# An antibody Fv against a Clostridium botulinum CHAP domain-containing protein

Target sequence: MNKRRGLIQYRNGENEKPKVDDLLVFTDTEFGHVVIVTEVGDDYIEVIQQNMGSSSRDKFTLKYKNKKYFIGGKRSPAGWLRKANYN

Starting Fv, numbered sequentially along each chain: VH: EVQLVESGGVLVKPGGSLKLSCAASGFYVITYPMSWVRQTPEKRLEWVATIRVFTDKAYYTDDVKGRFTVSRDNARNNLFLQMSHLRSEDTGIYYCSRDTSPGIFQFWGRGTTLTVSS VL: DIQMTQSPTSLSVSVGETVTITCRISENIYNNLAWYQQKEGKSPQLLVYAASNLLDGVPSRFSGSGSGTQYSLKINSLQSEDFGNYYCQHYKGTPLTFGGGTKVEIK

Structure prediction before any mutation:
């Protein structure tokens, strides 16, 4: 049986730490959008997003409280997506 | 290389049901808004439905609310349009499109043709 | 719903001529306007977004302009591959709507 390919969903404010290459998901707009995590620091996350014909970088806060990780700042994502491990 | 391939369009009698499929490659369907756009025999383009990133929340043009449901299978990377109570006005070419936010149809499939006729 | 009135409905033109297609909208859409080209037997293709931004790979003879409630697509020195149907589309919010289309055909 061939392994299925997909993305694992993590909710903002749960116990899984965001990682580089995770897709940060925003659902605060009508259709939503996704950005790519490029750096994970102790208290911040950097991302890159592709726009029509360009790209831009942005930065969000990362908080760890009660064994849970929260990404926030000017906007709060709903969560993030990660490539499934097929090993 | 984004590719979208629609299928399932056939001749259906009024009142009937049909499920259209869209196979996507080159990206994950959960990571972009995905839309259905149809083209009437008169060559008019009509937005039908959009499913948002991440969740299963979807938006529909008024003509199809209550009759059509857009969904996706994230593991197989497919988008679907379940249609019921079909009318002759639903006749057309149905395109699957990846939305390059917010509501811009940059990538289109080749379309699949639905005919609703006696 | 935002209503979009596209004119003219059709154009009969020769290669080398300049074409202007207009889209009038029932309310201000704040440059949330796209233009599409559809050649016979093909799917629509995005040409312009945000009223005036050409998608990469679109020939420079195409240009979008306008603001508020009126927008235009211009084709300078039309080429044989430019014949087909053209559509405007707003994306200010749902429902998303298209103009009625403009058929550009050889004279």
């Amino acid at each position: 049986m061939n392994k299925r390919r997909g993305l694992i969903q993590y909710r903002n404010g749960e116990n899984e730490k965001p990682k580089v290459d995770d897709l940060l998901v925003f659902t605060d707009t009508e259709f939503g959008h996704v950005v790519i995590v490029t750096e994970v620091g102790d208290d911040y996350i950097e991302v890159i997003q592709q726009n029509m014909g360009s790209s831009s970088r942005d930065k969000f806060t990362l908080k760890y409280k009660n064994k849970k990780y929260f990404i926030g700042g000017k906007r709060s994502p709903a969560g993030w997506l990660r490539k499934a491990n097929y090993n | 290389e984004v590719q979208l391939v629609e299928s399932g369009g056939v001749l259906v009698k009024p009142g009937g049901s049909l499920k259209l499929s869209c196979a996507a490659s080159g990206f994950y369907v959960i990571t972009y808004p995905m839309s259905w756009v149809r083209q009437t025999p008169e060559k008019r383009l009509e937005w039908v439905a959009t499913i948002r990133v991440f969740t299963d929340k979807a938006y529909y043009t008024d003509d199809v609310k209550g009759r059509f449901t857009v969904s996706r299978d994230n593991a197989r990377n497919n988008l679907f349009l379940q249609m019921s109570h079909l009318r002759s006005e639903d006749t057309g070419i149905y395109y699957c499109s990846r939305d390059t936010s917010p509501g811009i149809f940059q990538f289109w499939g080749r379309g699949t043709t639905l005919t609703v006729s006696s | 719903d935002i209503q979009m009135t596209q004119s003219p409905t059709s154009l009969s033109v020769s290669v080398g001529e300049t074409v202007t297609i207009t889209c009038r909208i029932s309310e201000n859409i704040y440059n949330n306007l796209a233009w599409y080209q559809q050649k016979e037997g093909k799917s629509p293709q995005l040409l312009v977004y945000a009223a005036s931004n050409l998608l990469d790979g679109v020939p420079s003879r195409f240009s979008g302009s306008g603001s508020g409630t009126q927008y235009s697509l211009k084709i300078n020195s039309l080429q044989s591959e430019d014949f087909g149907n053209y559509y405007c589309q707003h994306y200010k919010g749902t429902p998303l709507t298209f103009g009625g289309g403009t058929k550009v055909e050889i004279k």

All structures here are computer models, and the effects on binding are predicted from them rather than measured.

## Round 1

With heavy P33L/Y59W applied, binding is predicted to be reduced. In the parent, P33 (CDR-H1) and Y59 (CDR-H2) both rest against target F31, and Y59 also hydrogen-bonds to the target E30 backbone. The variant cannot be placed reliably, perhaps because the larger side chains crowd F31.

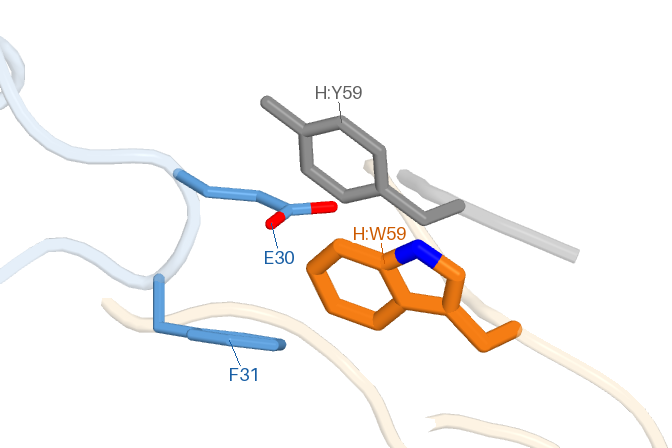
Heavy Y59W beside target E30 and F31, with the old side chain gray, the new one orange and target residues blue. Dashes in these pictures mark polar contacts in a single prediction; only those that persist from model to model count as bonds in the text.

## Round 2

The heavy Y28H/T55D substitution enhances predicted affinity. In CDR-H1, the smaller H28 keeps tyrosine's contact with target L7 but not G6. In CDR-H2, T55 grazed target T27, while D55 has no stable partner. Nearby, the heavy F54 backbone gains a hydrogen bond to target Q9, which may outweigh the loss of F54's contact with target T27 and heavy R52's bond to target T29. This becomes the parent.

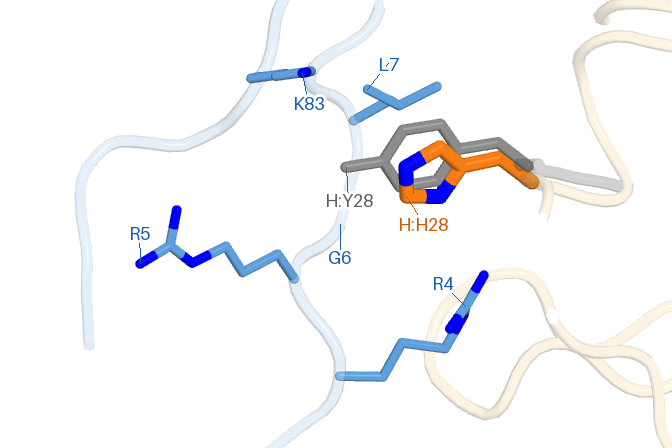
Heavy Y28H near target R5, G6 and L7.

## Round 3

Heavy R52Y with light Y49D seems, in the model, to diminish affinity sharply. R52 (CDR-H2) bonds to the target T27 backbone and lies against F31, while framework Y49 contacts target M52 and bonds to its backbone. No reliable binding mode remains. Tyrosine cannot reproduce arginine's flexible reach, and aspartate is probably a poor partner for methionine.

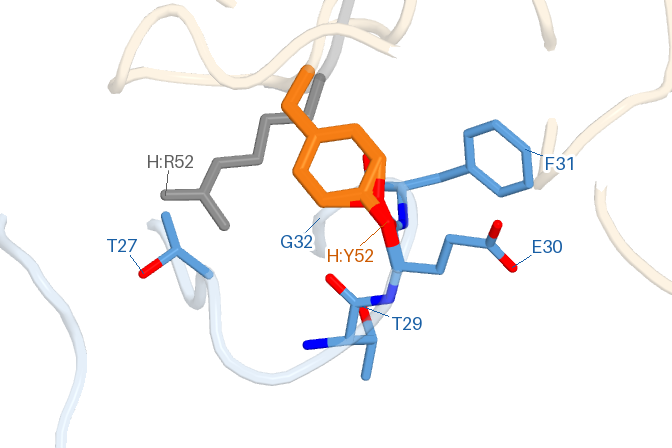
Heavy R52Y with target T27, E30 and F31.

## Round 4

One would expect heavy T31V/F54N/P102K with light G93S to bind more tightly than the parent. V31 (CDR-H1) replaces a hydroxyl with a methyl and touches hydrophobic target V34 as well as L23. N54 gives up much of phenylalanine's packing, but keeps target V25 and the backbone bond to Q9, and its amide adds a second bond to Q9.

In CDR-H3, K102 grazes target F31 where proline had no stable contact, while S101 and I104 now meet target H33 and M52, respectively. Light S93 (CDR-L3) loses glycine's faint touch on target E30. All four mutations carry forward, with the credit unresolved.

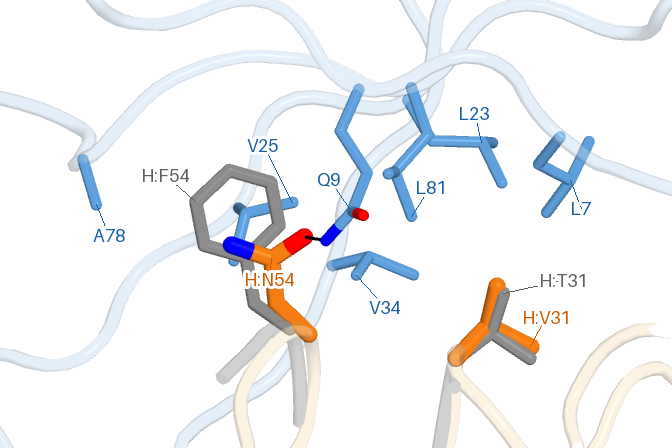
Heavy F54N/T31V among target Q9, L23, V25 and V34.

## Round 5

What heavy R52I/Q106L with light Y49F/L96Y does to predicted binding is weaken it greatly. Heavy R52 and light L96 (CDR-L3) flank target F31, while light Y49 and, faintly, heavy Q106 (CDR-H3) touch target M52. The model finds no dependable pose. Losing arginine's hydrogen bond or adding bulk beside F31 could be responsible.

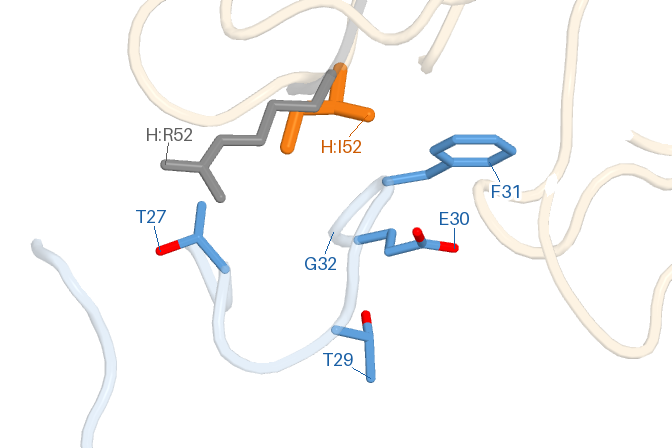
Heavy R52I overlaid on the parent's pose, near target T27 and F31.

## Round 6

If you make heavy Q106Y with light T94Y/L96N, predicted binding drops steeply. Light T94 (CDR-L3) hydrogen-bonds to target E30 and joins L96 against F31, whereas heavy Q106 only brushes target M52. The variant's position is uncertain. Plausibly, tyrosine is too large at 94 and asparagine too polar at 96.

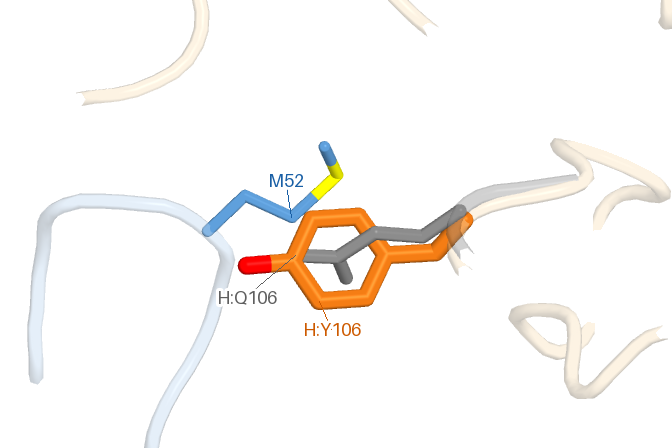
Heavy Q106Y overlaid on the parent's pose, beside target M52.

## Round 7

With heavy I104L and light Y49L applied, binding is expected to be reduced. Both parent residues contact target M52. L49 still does, without the hydrogen bond, but L104 no longer holds a contact. Heavy I30 picks up target L7, yet the parent stays ahead, suggesting that side-chain shape matters around M52.

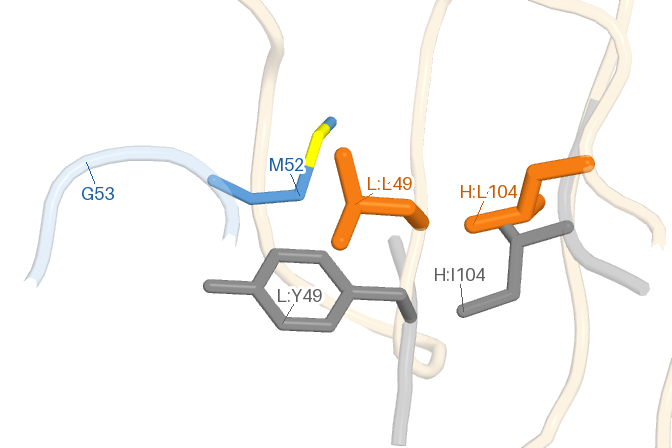
Light Y49L and heavy I104L around target M52 and G53.

## Round 8

The heavy T100E/Q106E substitution greatly reduces predicted affinity. In CDR-H3, T100 sits against target M52 and Q106 skims it. The variant has no trustworthy pose. Two more acids in a loop already carrying heavy D99 may concentrate too much negative charge.

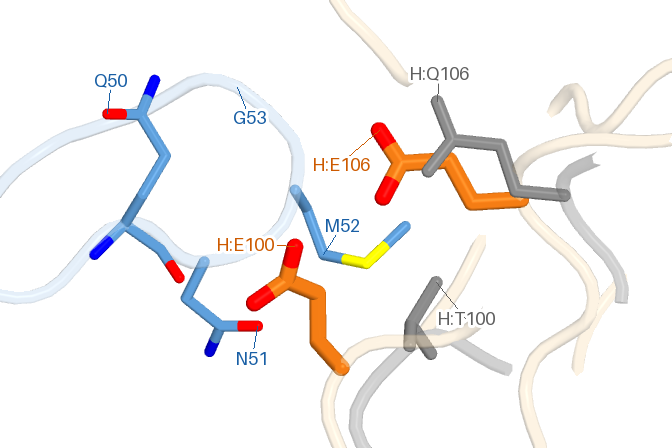
Heavy T100E/Q106E near target N51 and M52.

## Round 9

Heavy T50P/I104E with light L55A/T94I seems to diminish modelled affinity severely. Heavy T50 (CDR-H2) and light T94 contact target F31, while heavy I104 and, marginally, light L55 (CDR-L2) contact target M52. No convincing complex emerges. Both patches are disturbed at once, and isoleucine lacks the hydroxyl that threonine can offer target E30.

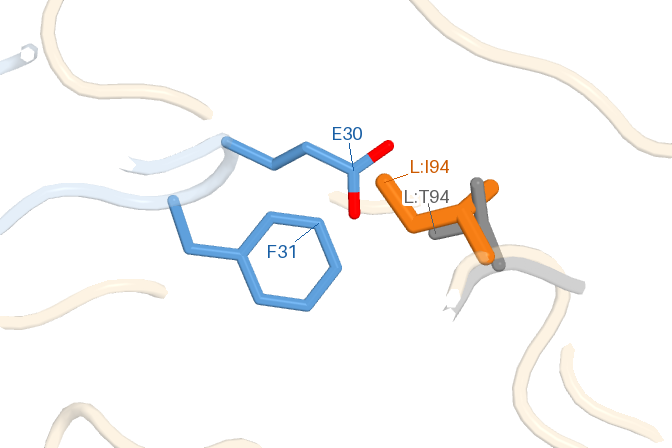
Light T94I overlaid on the parent's pose, beside target E30 and F31.

## Round 10

One would expect heavy D99R/S101L/I104Y with light T94N to bind far more weakly than the parent. Heavy D99 grazes target F31, S101 meets H33 and I104 meets M52, while light T94 bonds to target E30. The variant does not dock reliably, possibly because three larger side chains overfill the space around CDR-H3.

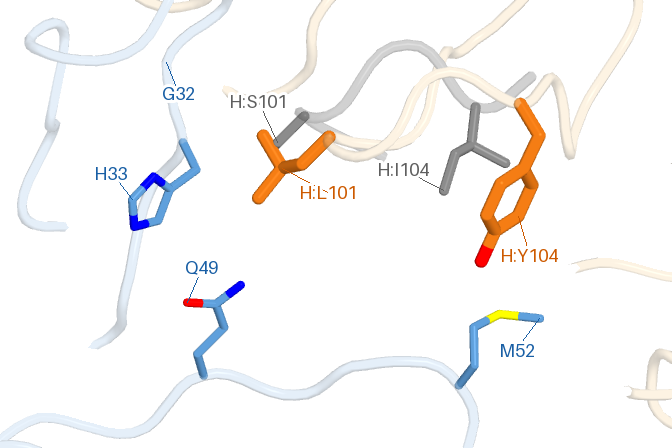
Heavy S101L/I104Y near target H33 and M52.

## Round 11

What heavy V53W/T100I with light L96V does to predicted binding is weaken it drastically. Heavy V53 (CDR-H2) lies against target G32 and H33 and makes a backbone-to-backbone hydrogen bond with F31. Heavy T100 contacts target M52, and light L96 contacts F31. The pose becomes uncertain; tryptophan may be too bulky for so close an approach.

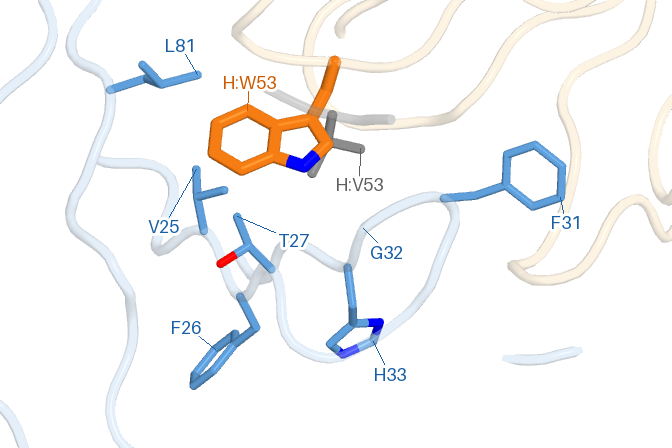
Heavy V53W among target V25, F31, G32 and H33.

## Round 12

If you make heavy Y32F/S101T, predicted binding stays about the same. Neither aromatic at CDR-H1 position 32 holds a target contact, and T101 meets target H33 just as serine does. These conservative mutations appear tolerated, but the parent is kept.

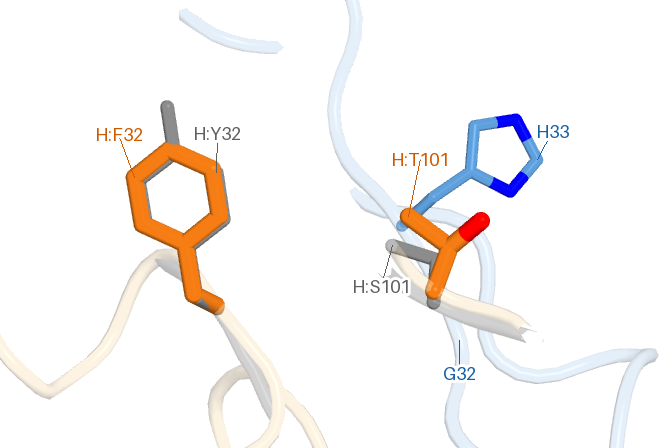
Heavy S101T/Y32F near target G32 and H33.

## Round 13

With heavy I30P/Y59E/D99S applied, binding is predicted to be much reduced. I30 (CDR-H1) contacts target Q9 and L81, Y59 engages E30 and F31, and D99 brushes F31. No pose is well supported. Proline may distort CDR-H1, and E59 would replace an aromatic contact with a like charge beside target E30.

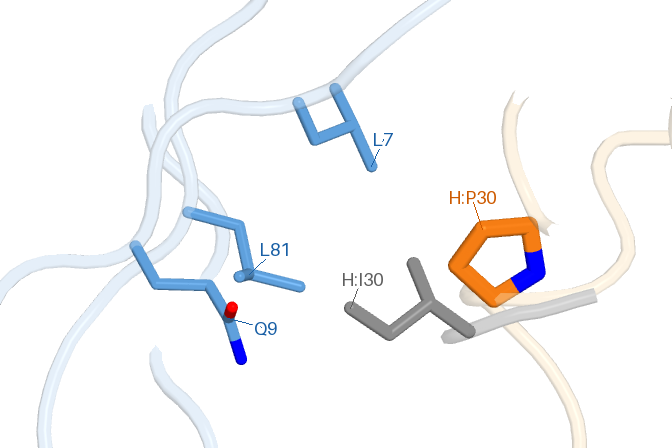
Heavy I30P overlaid on the parent's pose, near target L7, Q9 and L81.

## Round 14

The heavy V53I/N54F/T100E/S101I substitution reduces predicted affinity. I53 keeps valine's contacts and adds target V25. F54 packs broadly, reaching target T27, A78, G79 and L81, but only its backbone bonds to Q9. E100 stays on target M52, and I101 moves from H33 to M52 as heavy I104 loses that contact. The extra hydrophobic packing apparently does not repay the losses, and the parent stands.

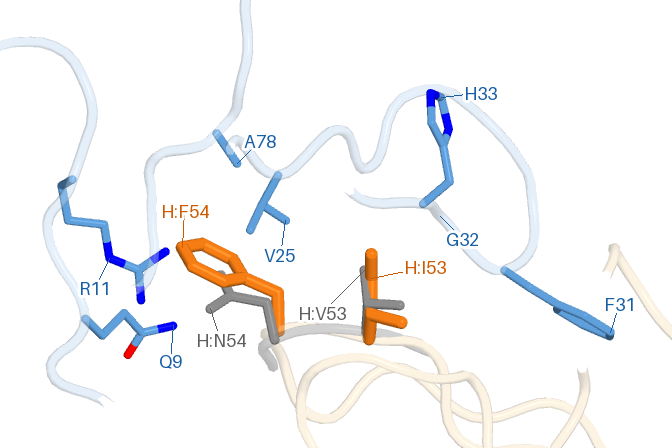
Heavy N54F/V53I with target Q9, V25, F31 and H33.

## Round 15

Heavy D99A/T100E seems to enhance affinity in the model. A99 drops aspartate's faint contact with target F31, E100 rests on target M52 as threonine did, and light T94 gains a backbone hydrogen bond to target E30. E100 fared poorly in rounds 8 and 14 with D99 present, so moving the charge may work better than adding one, although those rounds included other mutations. This becomes the parent.

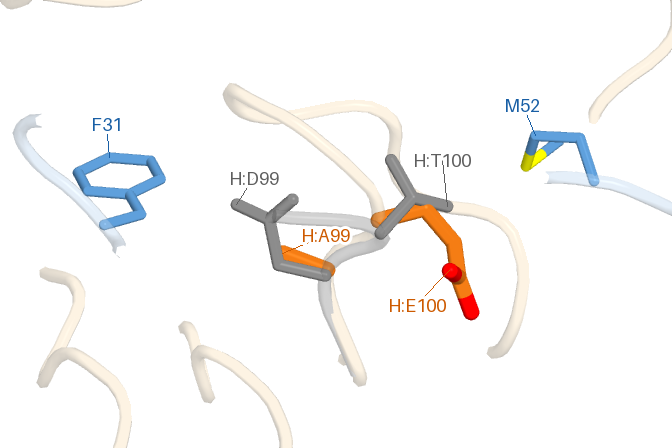
Heavy T100E/D99A near target F31 and M52.

## Round 16

One would expect heavy I30L/S101K with light Y49F to bind more tightly than the parent. L30 keeps isoleucine's contacts with target L7, Q9 and L81. The long K101 reaches target N51, where serine was only grazing F31. F49 stays on target M52 without tyrosine's hydrogen bond, so that bond looks dispensable.

Heavy framework N74 now touches target G6 and bonds to the L7 backbone, while heavy V31 and Q106 lose target V34 and M52, respectively. All three mutations carry forward together.

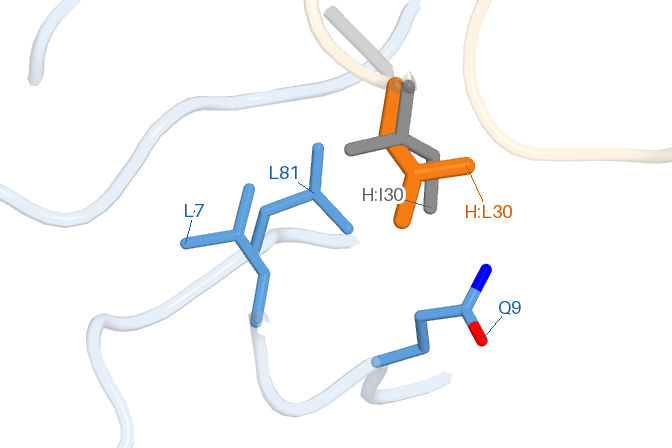
Heavy I30L against target L7, Q9 and L81.

## Round 17

What heavy V31I/V53P with light F49Y does to predicted binding is weaken it greatly. P53 has no backbone NH to donate, and it trades the bond to target F31 and contacts with G32 and H33 for a contact with V34. I31 leaves target L23 and only skims V34 and I36, while Y49 stays on M52.

The whole pose shifts, pulling heavy H28 off target L7 and heavy L30 off Q9 and L81. Heavy R52 gains a bond to the target E30 backbone and heavy Q106 regains M52, apparently without compensating. The lost backbone pairing is a likely cause.

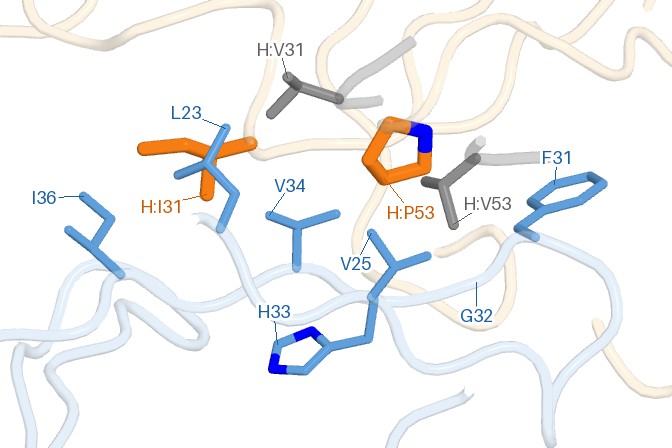
Heavy V53P/V31I near target L23, F31, H33 and V34.

## Final design

The best design comes from round 16 and is predicted to bind far better than the start, with a confidently modelled interface. It carries heavy Y28H/I30L/T31V/F54N/T55D/D99A/T100E/S101K/P102K and light Y49F/G93S.

Final sequence: VH: EVQLVESGGVLVKPGGSLKLSCAASGFHVLVYPMSWVRQTPEKRLEWVATIRVNDDKAYYTDDVKGRFTVSRDNARNNLFLQMSHLRSEDTGIYYCSRAEKKGIFQFWGRGTTLTVSS VL: DIQMTQSPTSLSVSVGETVTITCRISENIYNNLAWYQQKEGKSPQLLVFAASNLLDGVPSRFSGSGSGTQYSLKINSLQSEDFGNYYCQHYKSTPLTFGGGTKVEIK

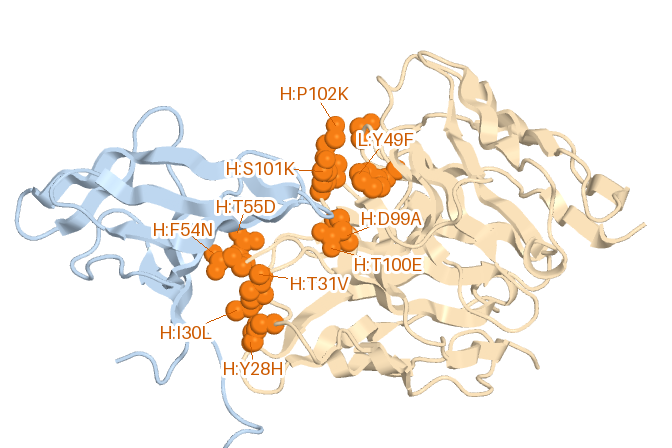
The final complex, with the target pale blue, the binder pale orange and side chains that differ from the start as orange spheres.

## What the target wants

The predictions favor preserving the pocket around target F31: compact heavy P33 and T50, long heavy R52 bonding to the target T27 backbone, aromatic heavy Y59, small polar light T94 bonding to target E30, and aliphatic light L96. Every variant that altered one of these lost its reliable pose, though always with several mutations at once. Heavy 53 suits a modest aliphatic residue whose backbone can bond to F31.

Along target L7, Q9, L23 and L81, the models favor histidine at heavy 28, aliphatic residues at heavy 30 and 31, and an amide at heavy 54 for Q9. Heavy framework N74 and A75 add hydrogen bonds to the target backbone at L7 and R5. Around target M52, they favor an aromatic at light 49, isoleucine at heavy 104 and glutamate at heavy 100 paired with alanine at 99, with heavy K101 reaching target N51.

The predictions argue against extra bulk around target F31, proline at heavy 30, 50 or 53, and clustered acids in CDR-H3.